The target is an aminotransferase class III-fold pyridoxal phosphate-dependent enzyme from Candidatus Poseidoniales archaeon, and the chain used here may be only one domain of it. The binder is a nanobody, a single antibody domain that reaches its target mainly through three loops, CDR1 to CDR3. Every structure and every binding outcome described here is the output of a structure prediction model; none has been measured in the laboratory.

The site is chemically mixed. Most of it is helical surface, where acidic Glu35 and Glu42 sit among basic Lys36 and Lys43, with small or nonpolar residues such as Val34, Thr38 and Ala39 between them. Beside the helices lies a strand region with Val51, Gly53 and Thr54, which offers little side chain to grip. A binder therefore has to answer the negative charges, avoid crowding the positive ones, and still cover the nonpolar patches.

Residues are numbered sequentially along each chain.

Target sequence: MTTNPRALETAVAVLGQITPELRTNIRERGNELVEKLTALAEKMPEIILKVQGTGLLCSAELDPETHQVVGFGQVEELCRTMGLGIIHGGKNALRFTPHFGITSEEIDLIIEIVERALIFHANDNS

Starting nanobody sequence: EVQLVESGGGLVQAGGSLRLSCAASGRTFEDLSLGWFRQAPGKERTFVARILRDGSTTYYADSVKGRFTISRDNAKNTVYLQMNSLKPEDTAIYYCAARVFDPDGIAETYWGQGTQVTVSS

A model of the two together, with the target as the first chain:
Amino acid sequence: MTTNPRALETAVAVLGQITPELRTNIRERGNELVEKLTALAEKMPEIILKVQGTGLLCSAELDPETHQVVGFGQVEELCRTMGLGIIHGGKNALRFTPHFGITSEEIDLIIEIVERALIFHANDNS
Amino acid sequence: EVQLVESGGGLVQAGGSLRLSCAASGRTFEDLSLGWFRQAPGKERTFVARILRDGSTTYYADSVKGRFTISRDNAKNTVYLQMNSLKPEDTAIYYCAARVFDPDGIAETYWGQGTQVTVSS
């Protein structure tokens, strides 16, 4: 396969902007995000079934019988209305792709919004 | 590869207090996310509390919040569960848990042998 020279030039420029400090942040904050999401899953095991992550790419699979991720008024939309832009994927999962310079305070906010959205969804369906 | 030894369980009257301890070895203690779980007779093991590697972020099950406090002493490689205002419903085997995250982000959990807590009415 022949790689487009301009695509290679763009990739080199982007990689050059990922400093050692930013690489450290990705590793450390990624471990922090997975740790905190996993702890939230332990607190809510009937709702959050599985947490997975590598670096800052994390996912939380929800029980579709209690919490749908996709749809009008469902968890993805609730998170968005609370200020958290996430996407969906996999088997009814929330997917987190935060910016590379994310802070611990922003991670704490992610956890707070996810928990609030899950609780709100549960109460709205009861 | 992580070894956990619980102590401090026993029999206590309702309203009383106990402090559980869990000594960890086999890996750098500061790299462990530490927690307590409990298993009542005939029930599944359930979450009680967790203290993260930062030493300050904690999570509690709703049923124990305000009564139980998890803490860690990195100098002694020990995690504690202070249990106040104990109720008969707290009767269970209490397990210490340590979670390790490998470089690929996959978590592995290690368990202690458990310590019995019995709360009499």
């Amino acid at each position: 396969m022949t790689t487009n020279p301009r695509a290679l030039e763009t990739a080199v420029a982007v990689l050059g902007q990922i400093t050692p400090e930013l690489r450290t942040n990705i590793r450390e904050r990624g471990n922090e995000l997975v740790e905190k999401l996993t702890a939230l899953a332990e607190k809510m095991p009937e709702i959050i079934l599985k947490v997975q992550g590598t670096g800052l790419l994390c996912s939380a699979e929800l029980d579709p019988e209690t919490h749908q991720v996709v749809g009008f008024g469902q968890v993805e939309e609730l998170c968005r209305t609370m200020g958290l832009g996430i996407i969906h994927g996999g088997k009814n999962a929330l997917r987190f792709t935060p910016h590379f310079g994310i802070t611990s305070e922003e991670i704490d906010l992610i956890i707070e919004i996810v928990e609030r959205a899950l609780i709100f969804h549960a109460n709205d369906n009861s | 590869e992580v070894q956990l030894v619980e102590s401090g369980g026993g029999l206590v009257q309702a309203g009383g207090s106990l402090r559980l301890s869990c000594a960890a070895s086999g890996r750098t203690f500061e790299d462990l996310s530490l927690g307590w779980f409990r298993q009542a007779p005939g029930k599944e093991r359930t979450f009680v509390a967790r203290i993260l590697r930062d030493g300050s972020t904690t999570y509690y099950a709703d049923s124990v919040k305000g009564r139980f406090t998890i803490s860690r002493d990195n100098a002694k490689n020990t995690v504690y569960l202070q249990m106040n205002s104990l109720k008969p419903e707290d009767t269970a085997i209490y397990y210490c848990a340590a979670r390790v995250f490998d470089p690929d982000g996959i978590a592995e959990t290690y368990w202690g042998q458990g310590t019995q807590v019995t709360v009499s009415s």

In the starting model, the nanobody's Arg50 and Arg99 form salt bridges with target Glu42, and its Arg53 forms one with target Glu35. Leu52 and Phe101 of the nanobody supply nonpolar contact around target Val34, Glu35 and Lys36. This starting nanobody is the first template.

The first mutant combines Y59D in CDR2 with D104H in CDR3, and the pair is predicted to be strongly damaging. In the template, Tyr59 lies against target Ala39, while the backbone of Asp104 hydrogen-bonds to target Thr54. The model finds no reliable placement for either new side chain. Replacing an aromatic ring with a small charged group probably costs contact at Ala39, but the two mutations are not separated, so neither can be blamed. The template stays unchanged.

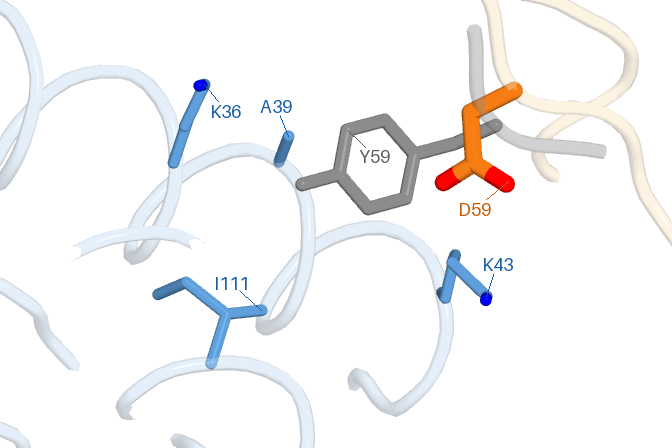
Y59D on the nanobody, with the old side chain in gray, the new one in orange, and target residues Lys36, Ala39, Lys43 and Ile111 in blue. Dashes in these pictures mark polar contacts in a single prediction; the text goes by what most predictions agree on, which may be fewer bonds.

The next mutant carries R99Y, in CDR3, and computed binding goes down sharply. Arg99 touches target Thr38 and Glu42 and forms a salt bridge with Glu42. Tyrosine brings an aromatic ring but no positive charge, so the likeliest loss is that ionic partner for Glu42. The model does not settle on a position for Tyr99, which leaves its new contacts unknown. The template is kept.

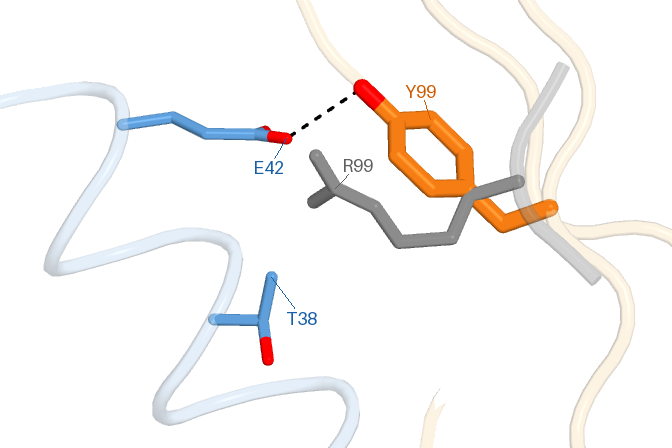
R99Y on the nanobody, shown with target residues Thr38 and Glu42.

R99F tests the same CDR3 position with a ring that has no hydroxyl. It too is predicted to be strongly damaging. The starting contacts are those just described, and Phe99 is again not placed with confidence. Like tyrosine, phenylalanine cannot pair with the negative charge of target Glu42, and that shared deficit is a reasonable inference for both results. Arg99 remains in the template.

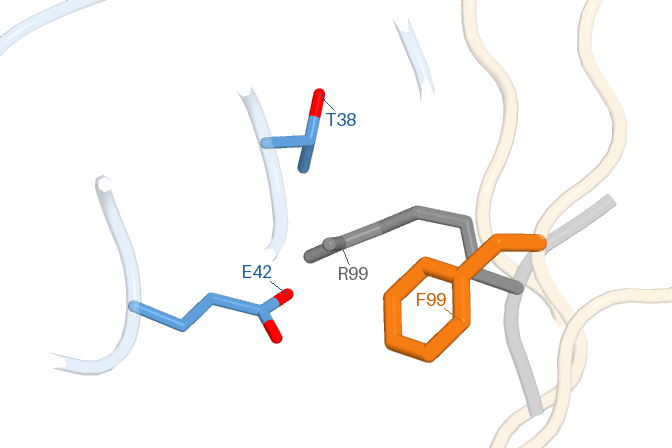
R99F on the nanobody, shown with target residues Thr38 and Glu42.

Another mutant joins L52K in CDR2 to E108Y in CDR3; the model expects this combination to be highly damaging. Leu52 rests against target Glu35 and Lys36, whereas Glu108 has no steady contact with the target. Neither replacement is positioned reliably. Lysine gives up leucine's purely nonpolar character and brings a positive charge near target Lys36, which may be unfavorable, though E108Y could contribute as well. Neither mutation enters the template.

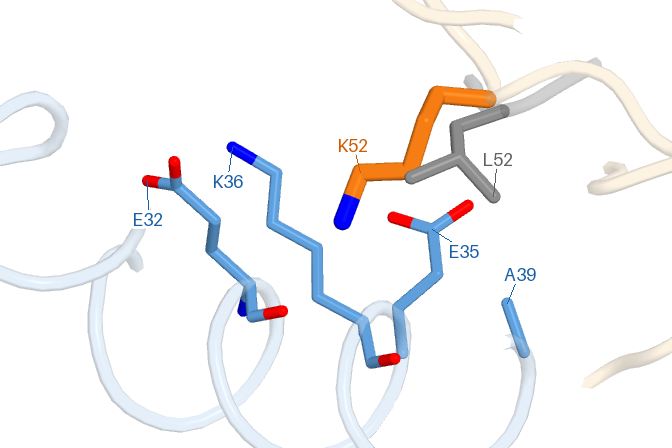
L52K laid onto the earlier design's pose, shown with target residues Glu32, Glu35, Lys36 and Ala39.

R50K, in CDR2, is a conservative swap on paper, since the positive charge is retained. Computed binding nevertheless falls steeply. Arg50 contacts target Glu42 and forms a salt bridge with it, but the model gives no dependable position for Lys50. Charge alone is apparently not enough here; arginine's larger head group, with more capacity for hydrogen bonding, may matter. The template retains Arg50.

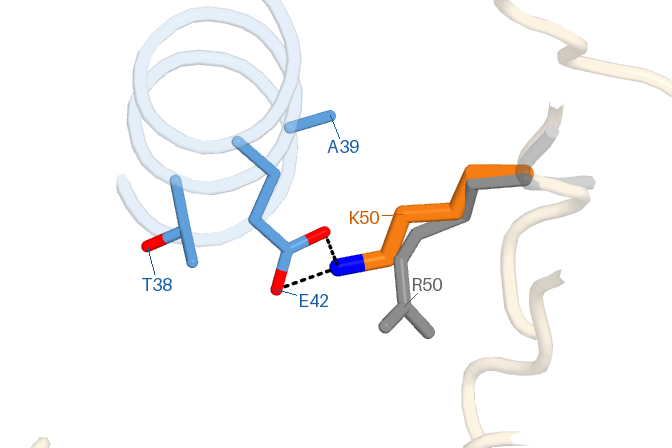
R50K on the nanobody, shown with target residues Thr38, Ala39 and Glu42.

S33D in CDR1 and D104L in CDR3 are introduced together, with a strongly damaging predicted result. Ser33 sits against target Glu35, and the backbone of Asp104 hydrogen-bonds to target Thr54. The mutant's contacts at both positions are unresolved. An aspartate facing Glu35 would set two negative charges near each other, a plausible source of repulsion, but the contribution of D104L cannot be separated from it. The template does not change.

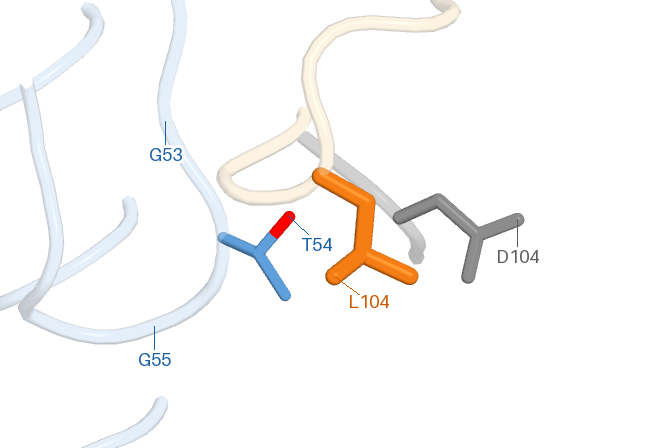
D104L laid onto the earlier design's pose, shown with target residues Gly53, Thr54 and Gly55.

F101Y, in CDR3, adds a single hydroxyl to an aromatic ring, and it is predicted to be severely damaging. Phe101 lies against target Val34 and Glu35; Tyr101 keeps the contact with Glu35 but loses the one with Val34. Elsewhere, the nanobody's Arg99 no longer rests against target Glu42. The added polar group may suit the nonpolar surface of Val34 poorly, although that is a modest explanation for so large a drop. Phe101 stays in the template.

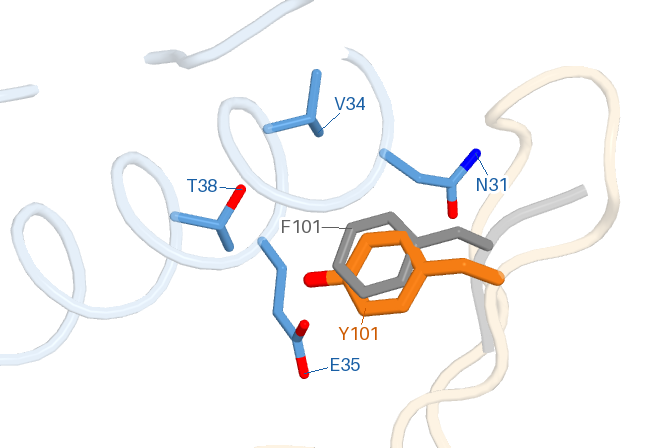
F101Y on the nanobody, shown with target residues Asn31, Val34, Glu35 and Thr38.

T109D lies near the end of CDR3, and this mutation is predicted to be advantageous. Neither Thr109 nor Asp109 has a steady contact with the target, and the only listed change is that Arg99 again loses its packing against target Glu42. That same loss accompanied F101Y, so it cannot account for the outcome by itself. The contacts do not explain the gain. T109D is carried into the new template.

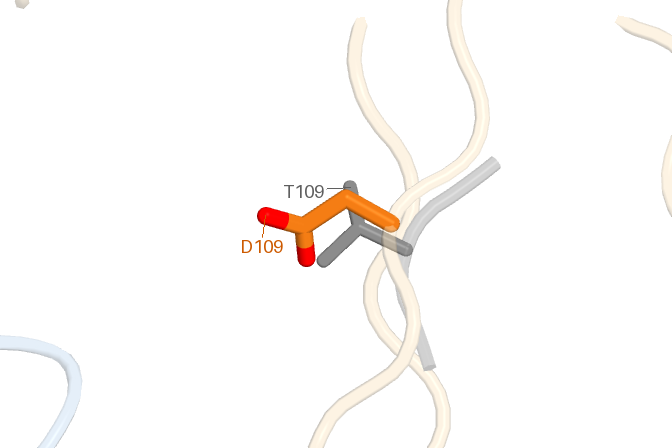
T109D on the nanobody, with no target residue close enough to be drawn.

On this updated template, L52N returns to CDR2 and sends computed binding down by a large margin. Leu52 again covers target Glu35 and Lys36, and the model cannot place Asn52 reliably. Asparagine is polar and slightly shorter in reach than a lysine, yet it shares with lysine the loss of leucine's nonpolar side chain, which is the simplest inference. Here the mutation stands alone, so the drop belongs to position 52. Leu52 is retained.

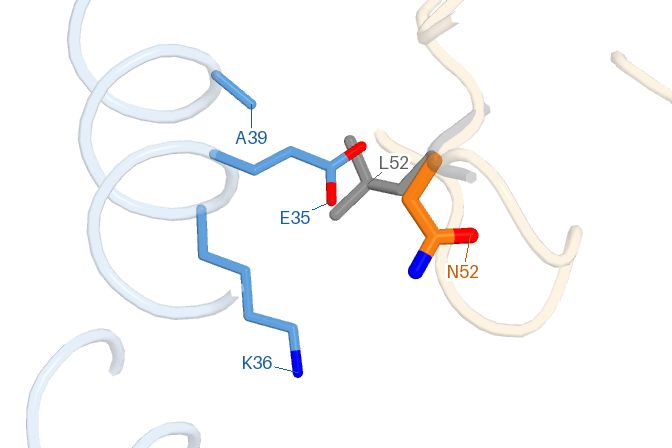
L52N laid onto the earlier design's pose, shown with target residues Glu35, Lys36 and Ala39.

F101T and D104P, both in CDR3, come as a pair, which is predicted to be damaging, though less severely than the preceding mutant. In the current template, Phe101 contacts target Val34, Glu35 and Thr38; Thr101 has no steady target contact at all. Position 104 is only loosely near target Gly53 and Thr54 before and after. The visible loss is thus at 101, where threonine is smaller and lacks the ring, but the pair alone does not prove which mutation matters. Both are left out of the template.

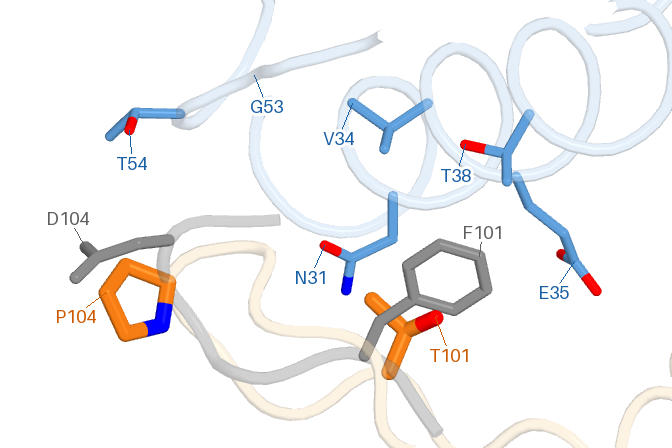
F101T and D104P on the nanobody, shown with target residues Asn31, Val34, Glu35, Thr38, Gly53 and Thr54.

R50F in CDR2 is combined with G105E in CDR3, and the mutant is predicted to be strongly damaging. Arg50 holds its salt bridge with target Glu42, while Gly105 has only marginal contact with target Val34 and Gly53. Neither new side chain has a trustworthy position. Phenylalanine removes the positive charge opposite Glu42, a likely cost, but G105E may also do harm. The template keeps Arg50 and Gly105.

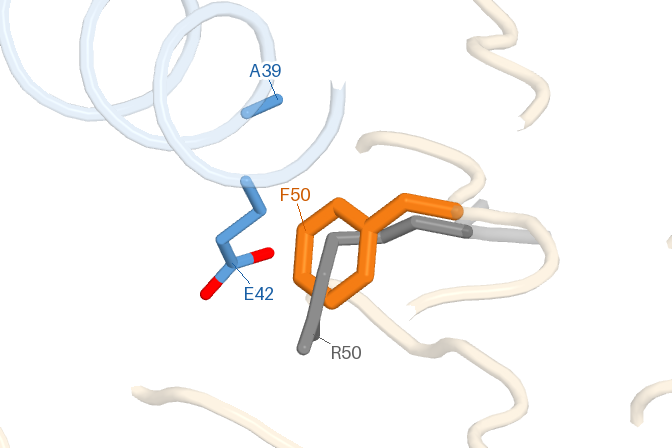
R50F on the nanobody, shown with target residues Ala39 and Glu42.

P103S and A107Y are two further CDR3 mutations made together, and computed binding goes up. Position 103 has no steady target contact with either residue. Ala107 has none either, but Tyr107 rests against target Thr38, and the nanobody's Ser33 gains a hydrogen bond to target Glu35. The larger aromatic side chain plausibly adds useful surface, yet P103S was never tested apart from it. Both mutations join T109D in the template.

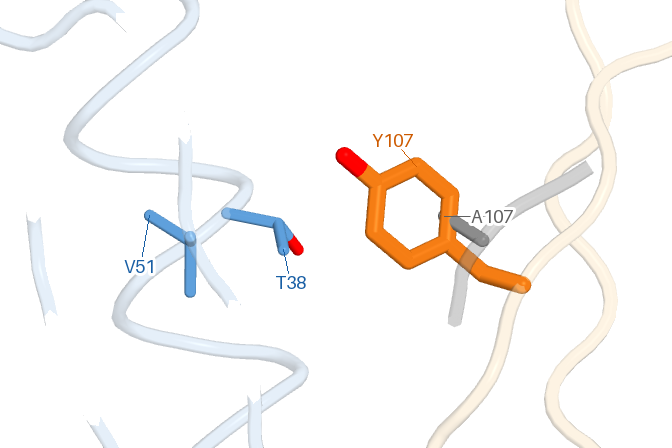
A107Y on the nanobody, shown with target residues Thr38 and Val51.

S56I in CDR2 and F101T in CDR3 are tried together on this template, and the prediction is strongly damaging. Position 56 lacks steady target contact before and after. Phe101 gives up Val34 and Glu35, leaving Thr101 with only a slight contact at target Asn31. Hydrogen bonds from Ser33 to Glu35, Arg53 to Asn31 and Arg99 to Thr38 also disappear. Loss of the aromatic side chain fits this pattern, but S56I is not excluded as a contributor. The template is unchanged.

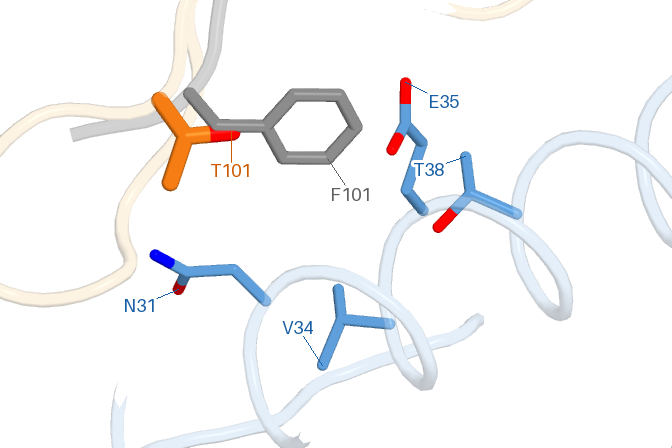
F101T on the nanobody, shown with target residues Asn31, Val34, Glu35 and Thr38.

F101T alone gives the cleaner comparison: it is still predicted to be strongly damaging. Thr101 again loses target Val34 and Glu35 and makes only faint contact with Asn31. The hydrogen bond from Ser33 to Glu35 is gone, as are Arg53's bond to Asn31 and its backbone bond to Glu35. Threonine's smaller, nonaromatic side chain probably leaves the nonpolar surface poorly covered. This mutation is therefore sufficient for a large predicted loss without S56I, and Phe101 stays.

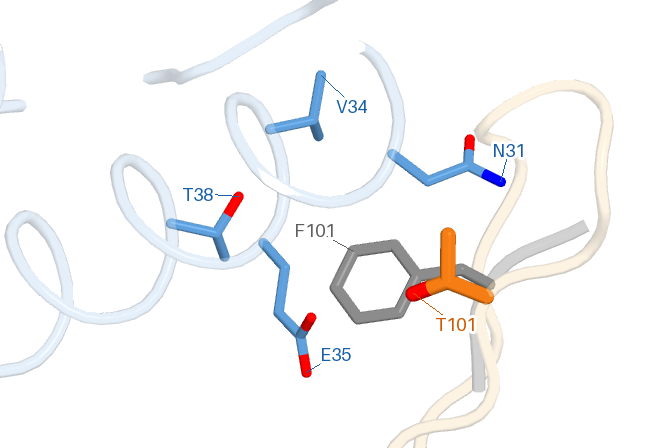
F101T on the nanobody, shown with target residues Asn31, Val34, Glu35 and Thr38.

F101T with D104P is repeated, now on the template containing Ser103, Tyr107 and Asp109, and computed binding goes down sharply. Thr101 has no steady target contact. Pro104 settles against target Asn31, while Tyr107 gains contact with Val34 and a hydrogen bond to the backbone of Glu35. Even so, the hydrogen bonds from Ser33 and Arg53 seen to vanish with F101T alone are lost here too. The new contacts evidently do not compensate for losing the aromatic ring, and the separate effect of D104P remains unknown. Neither mutation is adopted.

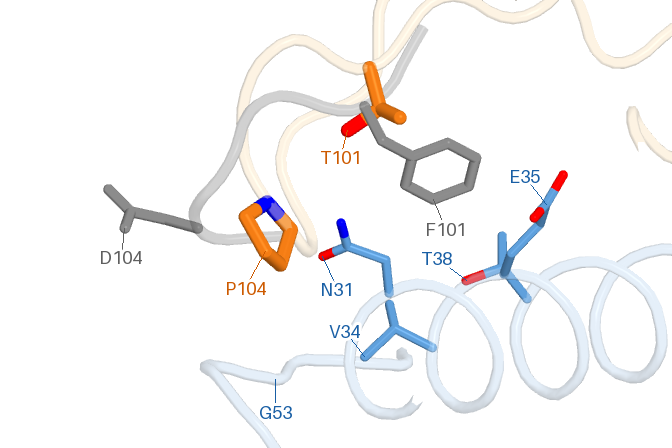
F101T and D104P on the nanobody, shown with target residues Asn31, Val34, Glu35, Thr38 and Gly53.

The best design overall is the template carrying P103S, A107Y and T109D. It is predicted to bind better than the starting nanobody, with moderate confidence in the modelled interface.

Best nanobody sequence: EVQLVESGGGLVQAGGSLRLSCAASGRTFEDLSLGWFRQAPGKERTFVARILRDGSTTYYADSVKGRFTISRDNAKNTVYLQMNSLKPEDTAIYYCAARVFDSDGIYEDYWGQGTQVTVSS

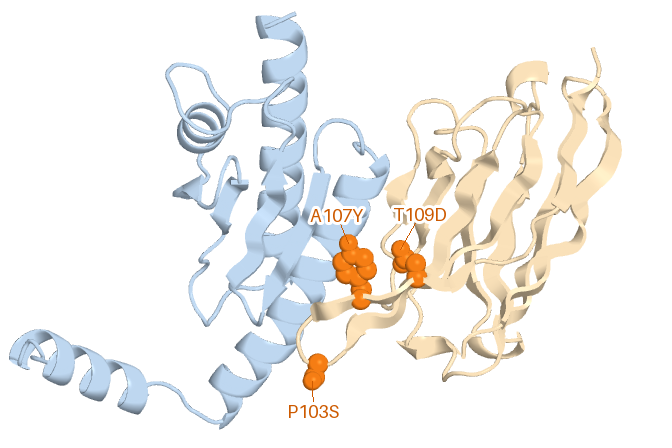
The whole final complex, with the target in pale blue, the nanobody in pale orange, and the side chains that differ from the start as orange spheres.

What this target wants from a binder, as far as the predictions go, is positive charge at its glutamates and nonpolar cover between them. Arginine is favored at position 99, opposite target Glu42: both uncharged aromatic replacements are expected to be highly damaging. Arginine is also favored at position 50, where even lysine fails in the model. Arg53 pairs with target Glu35 and was never varied, so its importance is inferred from contacts alone.

Position 52 favors leucine against target Glu35 and Lys36. Asparagine alone is predicted to be damaging, and lysine fares badly in a combination. Position 101 favors phenylalanine over target Val34 and Glu35; a hydroxyl on the ring or a change to threonine is enough for a large predicted loss. Tyrosine at 107 is promising near target Thr38, though its benefit is not separated from that of Ser103. Aspartate at 109 is favored for reasons the contacts do not show.

Some advice must stay tentative. Avoiding a negative charge at position 33, near target Glu35, is sensible, but S33D was tested only in a pair. The same doubt covers aspartate at 59 and every replacement at 104, where the starting hydrogen bond comes from the backbone. Finally, the nanobody's Lys65 lies close to target Lys43 in the best model, a like-charge pairing that remains untested and is worth watching.